Scientist: The target is a PIN domain-containing protein from Cytophagales.

Target sequence: MNLVVDTNIVFSAILNTNSRIANILTKPDSGLIFHAPTYLLSELVEHRQKLKKALKLSTSEILELTHLVTHRIHFIEEEQVSSQNWITADQLTAAVDSDDIAFVALALELKCALWTGDKKLQREISDIEILSTNLLEGMIKS

Starting minibinder: MDIEETVKIFKKVLEKSKSKSYRQFLVETFAEEIEDEEEREEFKKLMLELFEKYFGKGNYKFNSLEDQEDFFSEMEEILKKFQ

Here is the predicted structure of the unmutated complex.
């Protein structure tokens, strides 16, 4: 099952590598294929000092945790998403946060769900499936 | 900036570094350890040029073990300038 992964999902996993979220991202043979826009990487750069301060870790240690959490995520360049899907995502996110455009655009392009804890997205956007961590955990338990 | 630790990270994530966005993320993150803005920009420039030299033609593999050794040796020389 293909999924697009939200920024806050990745941040949560970095902040607690024993979390449910981190376990889902790192579990081998889960049947999940993770994708994210490269916009997520610029969010990691932007918030790097917050992560270092919260965890009291060096640059190398933050990068090791980031790699651990994201090594199964396929990062998709903005140019790989069609102009029409960018336009559609912009329209769909008009009533929500513009930071969500890249994630919605990629979910439209890949025709897959967006994994997020953002309940406002779940209420406001129906054109793509929105999966919470609880729903996703229920799908992968054996 | 610990040269040995830095090279270890780049070796660990080399496959991901094939992405221009991912290599820029790595280089910018390490560059933040450099307080002087002029030195920071020079570090970013040198590191990204090194990646372009070995991977900029769409070649995502080293042509030989010698090329791989040269890449990391050149990286070490850059890192020494910003110790």
């Amino acid at each position: 099952m293909n999924l697009v992964v939200d920024t806050n999902i990745v941040f949560s996993a970095i902040l607690n590598t024993n979390s449910r979220i981190a376990n889902i991202l790192t579990k081998p043979d889960s049947g999940l294929i993770f994708h994210a826009p490269t916009y997520l990487l610029s969010e990691l750069v932007e918030h790097r000092q917050k992560l270092k301060k919260a965890l009291k870790l060096s640059t190398s240690e933050i990068l090791e945790l980031t790699h651990l959490v994201t090594h199964r995520i396929h990062f998709i360049e903005e140019e790989q998403v069609s102009s029409q899907n960018w336009i559609t995502a912009d329209q769909l996110t008009a009533a929500v946060d513009s930071d969500d455009i890249a994630f919605v655009a990629l979910a439209l392009e890949l025709k897959c769900a967006l994994w997020t804890g953002d309940k406002k997205l779940q209420r406001e956007i129906s054109d793509i499936e929105i999966l919470s961590t609880n729903l996703l955990e229920g799908m992968i338990k054996s | 900036m610990d040269i040995e630790e830095t090279v270890k990270i780049f070796k660990k994530v080399l496959e991901k570094s094939k992405s221009k966005s991912y290599r820029q993320f790595l280089v910018e993150t390490f560059a933040e350890e450099i307080e002087d803005e002029e030195e920071r920009e020079e570090f970013k420039k040198l590191m990204l040029e090194l990646f372009e030299k070995y991977f900029g033609k769409g070649n995502y593999k080293f042509n030989s073990l010698e090329d791989q050794e040269d890449f990391f040796s050149e990286m070490e020389e850059i890192l020494k300038k910003f110790q």

Colleague: All structures and binding effects here are predicted, not measured.

Scientist: The first round changes the binder by S21->A. What happens?

Colleague: S21, in binder helix 2, rests against target T38 and hydrogen-bonds to E77. Alanine is computed to be unfavorable, so the starting design remains the parent sequence. No reliable binding arrangement emerges, perhaps because alanine lacks the hydroxyl that bonds to E77.

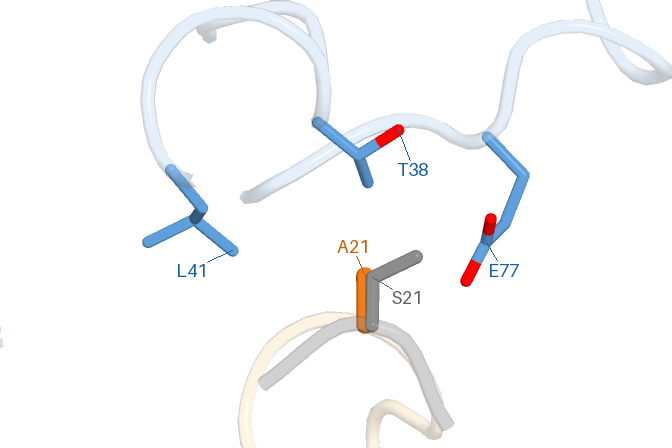
Binder S21->A beside target T38, L41 and E77, with the old side chain gray, the new one orange and target residues blue. Each close-up shows one of several predicted models, with close polar atoms joined by dashes; the discussion ignores those that don't recur across predictions.

Scientist: What about K18->M, in helix 1?

Colleague: Binder K18 has no consistent contact with the target. Methionine is predicted to weaken binding, and the binder's placement becomes uncertain. The contacts don't explain why.

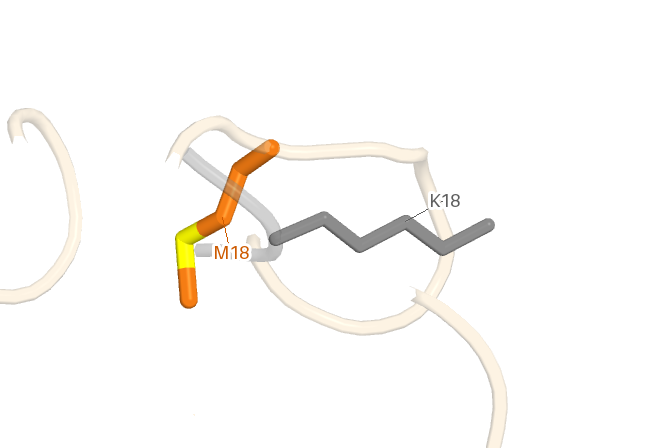
Binder K18->M, overlaid on the parent's pose, with no target residue near enough to show.

Scientist: And E33->R, in helix 2?

Colleague: Binder E33 lies against target T59 and hydrogen-bonds to it. Reversing its charge is computed to be strongly unfavorable. There is no dependable complex to inspect, but the longer, positive arginine probably cannot replace glutamate as a hydrogen-bond acceptor.

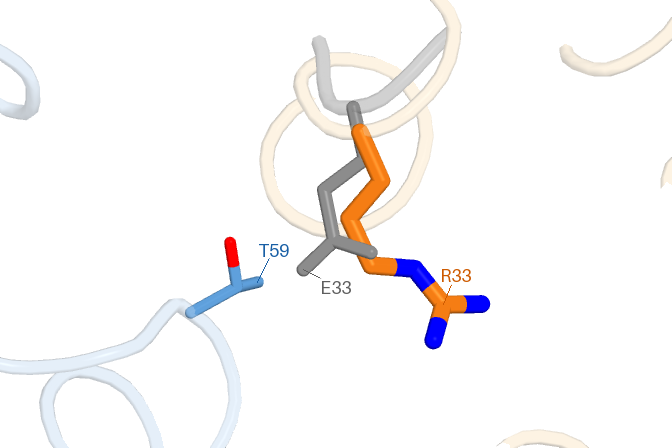
Binder E33->R beside target T59.

Scientist: How does K16->T/Y22->L/E32->W fare?

Colleague: Binder K16 touches target H71 and hydrogen-bonds to the I73 backbone. Y22 meets target L41 and F75, while E32 forms a salt bridge with target R48. Together the changes are predicted to weaken binding greatly, leaving no trustworthy pose. Several contacts are at risk at once, so no single change takes the blame.

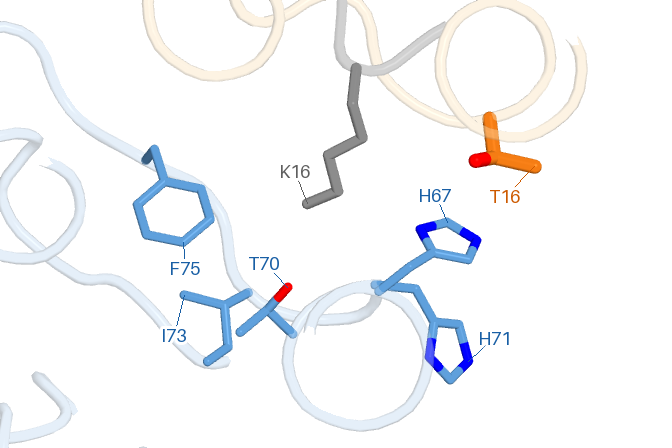
Binder K16->T, overlaid on the parent's pose, near target H67, T70, H71, I73 and F75.

Scientist: Suppose the only change is E32->L.

Colleague: Binder E32, in helix 2, lies along target R48 as well as pairing with its charge. Leucine is computed to be favorable and enters the parent sequence. It still touches R48, plausibly suiting the nonpolar stem of that side chain. Binder E33 also gains a salt bridge to target K52, and binder K12 settles against target E64, which may offset the lost charge pair.

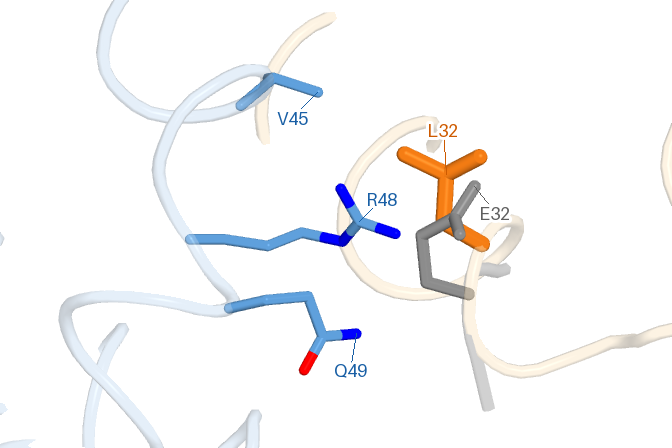
Binder E32->L near target V45, R48 and Q49.

Scientist: On that parent, what does S21->V do?

Colleague: The serine still contacts target T38 and bonds to E77. Valine is predicted to weaken binding sharply and gives no convincing pose. Neither alanine nor valine offers a hydroxyl, which suggests the hydrogen bond matters; valine's branching may add crowding.

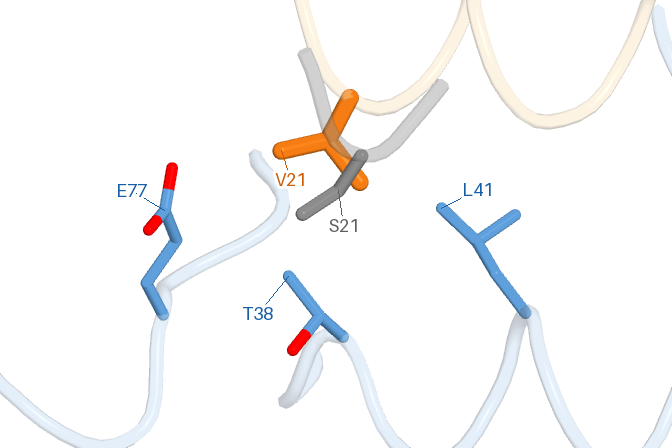
Binder S21->V near target T38, L41 and E77.

Scientist: What comes of K12->L, in helix 1?

Colleague: Binder K12 lies against target E64 and H67, with a salt bridge to E64. This change is predicted to strengthen binding greatly and is carried forward. Leucine keeps both neighbors without the bridge. It probably covers this surface well while avoiding the cost of partly burying a charge.

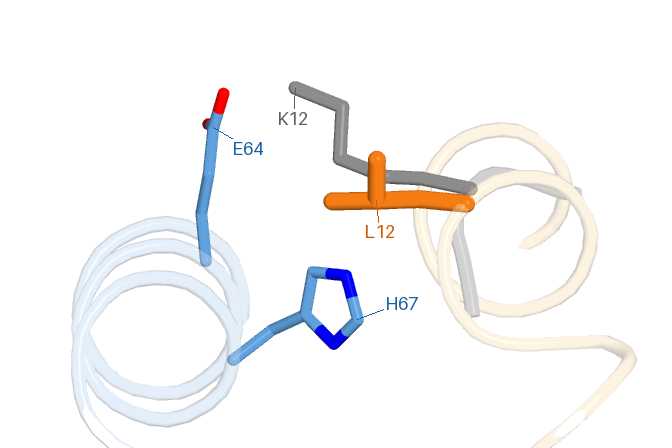
Binder K12->L beside target E64 and H67.

Scientist: And K16->S, one turn along?

Colleague: Binder K16 now hydrogen-bonds to the target backbone at T70 and I73 and touches H71. Serine is computed to be roughly neutral, so the parent sequence stays. It only grazes target H67, but other lysines may compensate: binder K8 pairs with target E64, and binder K18 takes up the contacts with target T70 and H71.

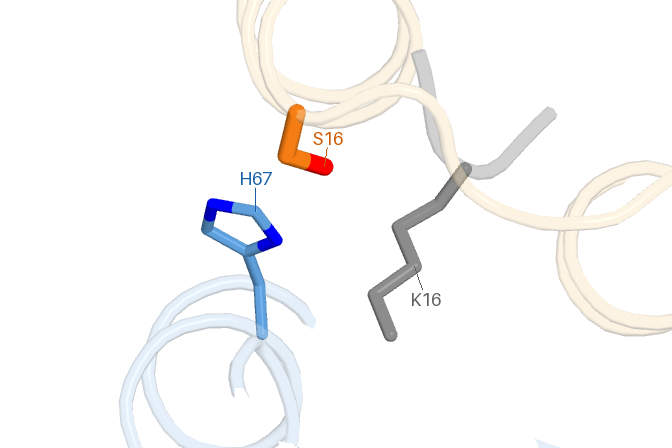
Binder K16->S near target H67, with the parent overlaid on the new pose.

Scientist: What does L26->F do in helix 2?

Colleague: Binder L26 sits against target L63. Phenylalanine is computed to be unfavorable. It keeps that contact, and binder K16 and Y22 gain others, but binder I9 loses touch with L63. The larger ring may disturb the packing there.

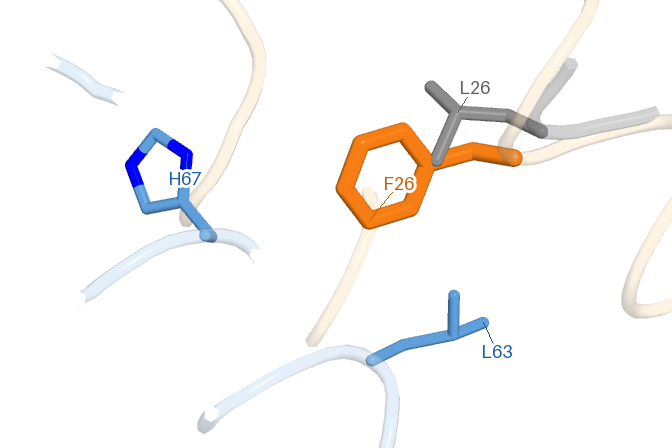
Binder L26->F near target L63 and H67.

Scientist: How about the same substitution in helix 1, L12->F?

Colleague: Binder L12 covers target E64 and H67. The ring is predicted to weaken binding substantially. It reaches both residues, but binder I9 no longer meets E64. Being nonpolar seems insufficient here; leucine's size and shape probably matter too.

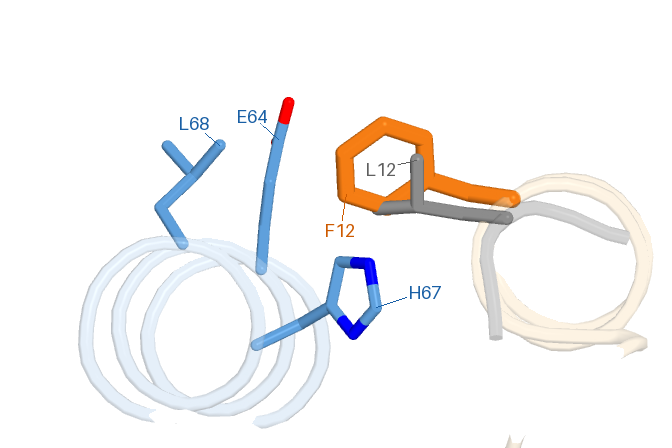
Binder L12->F near target E64, H67 and L68.

Scientist: The next round combines V7->I/T29->M/E39->K. What happens?

Colleague: Binder T29, in helix 2, touches target L63, while V7 in helix 1 and E39 in helix 3 have no stable target partner. The combination is computed to be favorable and becomes the parent sequence. M29 reaches across target V45, R48, T59 and L63, whereas I7 and K39 still lack partners. Binder S19 gains a hydrogen bond to target E77, and binder E33 loses its bridge to target K52. Flexible methionine may fill space that threonine leaves open, though its effect isn't isolated.

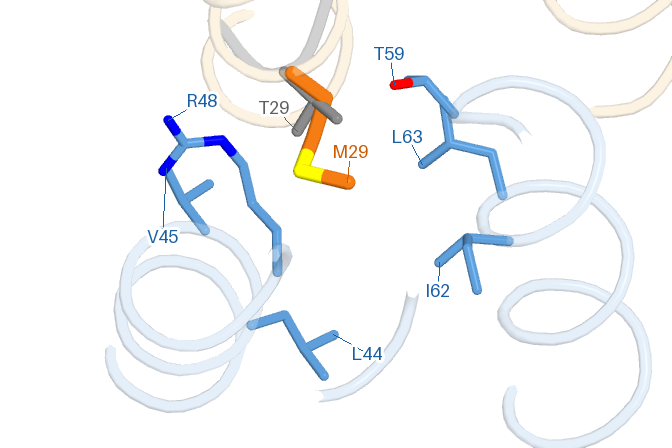
Binder T29->M among target L44, V45, R48, T59, I62 and L63.

Scientist: What about I9->V?

Colleague: Binder I9, in helix 1, contacts target S60, L63 and E64. Predicted binding is essentially unchanged, and isoleucine stays. Valine loses E64 but keeps S60 and L63, which apparently suffices.

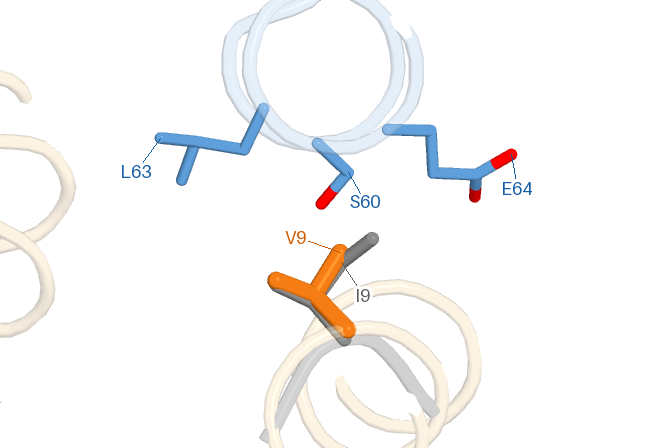
Binder I9->V near target S60, L63 and E64.

Scientist: And K16->G/K20->H/F25->S?

Colleague: Binder K16 holds target T70, H71 and I73. In helix 2, K20 brushes target E77, and F25 nestles among target L41, L44, V45 and L63. This set is computed to be highly unfavorable. G16 loses its contacts and S25 scarcely reaches L41 and V45, although the H20 backbone bonds to E77. Removing the ring from that hydrophobic patch is a likely cause, but the other changes may contribute.

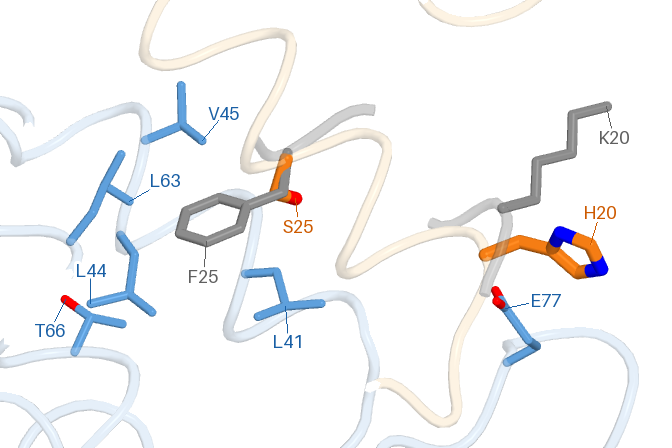
Binder F25->S/K20->H near target L41, L44, V45, L63, T66 and E77.

Scientist: How does S19->Y/F25->H/E33->Q compare with the parent?

Colleague: Binder S19, in a loop, bonds to target E77, F25 occupies the hydrophobic patch, and E33 bonds to target T59. These changes are predicted to weaken binding severely, and no clear pose results. A more polar ring may suit the patch poorly, but that can't be separated from disturbing the hydrogen bonds.

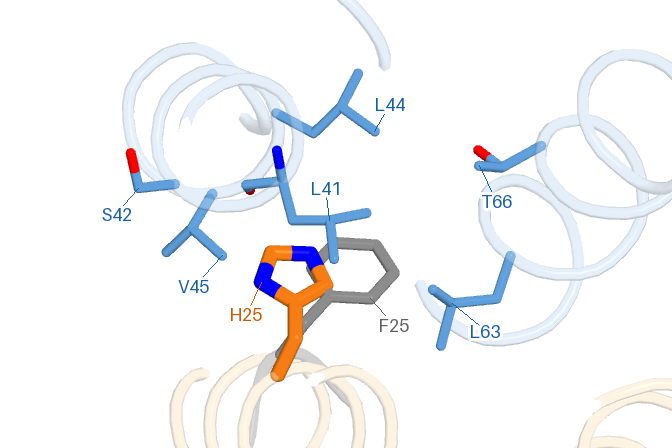
Binder F25->H, overlaid on the parent's pose, near target L41, S42, L44, V45, L63 and T66.

Scientist: What follows from F30->S?

Colleague: Binder F30, in helix 2, covers target T59, S60 and L63. Serine is computed to be very unfavorable. It only skims T59 and L63. Despite some new contacts elsewhere, binder F25 and L26 lose target L63, and binder I9 loses target S60. The ring therefore seems to support its neighbors' packing as well.

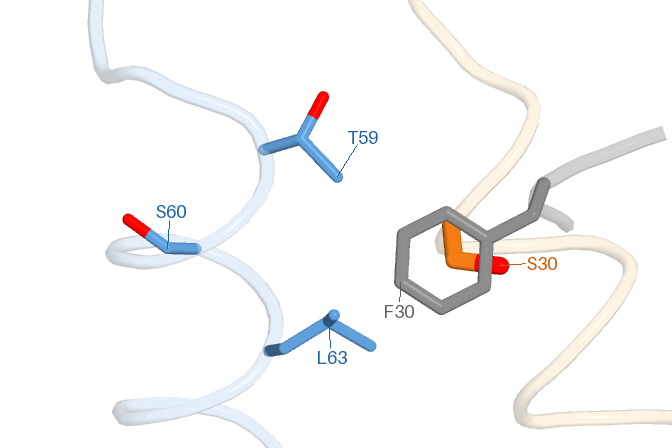
Binder F30->S near target T59, S60 and L63.

Scientist: And E28->G/F30->M/E33->A, all in helix 2?

Colleague: Binder E28 touches target V45, F30 covers target T59, S60 and L63, and E33 bonds to T59. The trio is predicted to weaken binding greatly. The binder shifts: G28 loses contact, M30 keeps T59 and L63, and A33 touches target S58 and T59 without the hydrogen bond. Binder K44 also approaches the like charge of target R48. Lost packing, repulsion and glycine's tendency to loosen helices could all contribute.

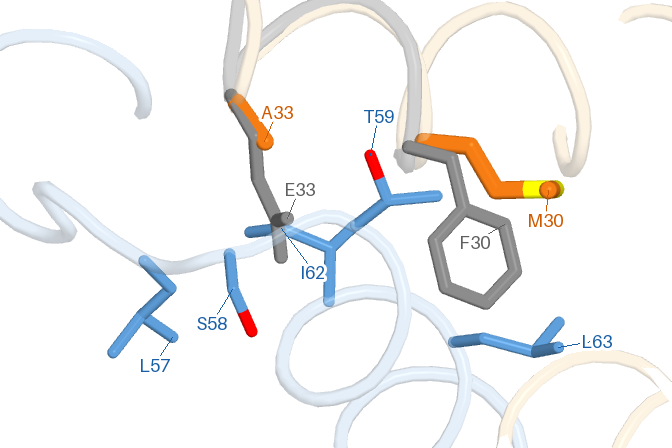
Binder F30->M/E33->A near target L57, S58, T59, I62 and L63, with the parent overlaid on the new pose.

Scientist: Which design comes out best overall?

Colleague: The one carrying V7->I/K12->L/T29->M/E32->L/E39->K. Its interface is modelled with confidence, and it is predicted to bind far more strongly than the start.

Final sequence: MDIEETIKIFKLVLEKSKSKSYRQFLVEMFALEIEDEEKREEFKKLMLELFEKYFGKGNYKFNSLEDQEDFFSEMEEILKKFQ

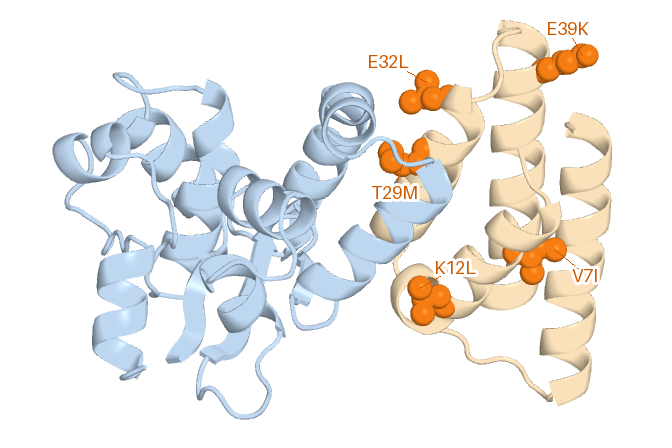
The final complex, with the target pale blue, the binder pale orange and side chains that differ from the start as orange spheres.

Scientist: So what does this target want from a binder?

Colleague: The predictions favor broad nonpolar coverage of target L41, L44, V45 and L63 by binder helix 2. That means aromatic Y22, F25 and F30, leucine at 26 and methionine at 29, though the evidence for 22, 25 and 29 comes from combined changes. At binder positions 12 and 32, leucine is favored over the original salt-bridging residues, even beside charged target side chains.

Around that core, the predictions favor keeping binder S21 hydrogen-bonded to target E77 and binder E33 to target T59. Binder position 9 tolerates valine, and 16 tolerates serine. They argue against phenylalanine at 12 or 26, nonpolar replacements at 21, arginine at 33, and trading the ring at 30, or probably 25, for a small polar side chain.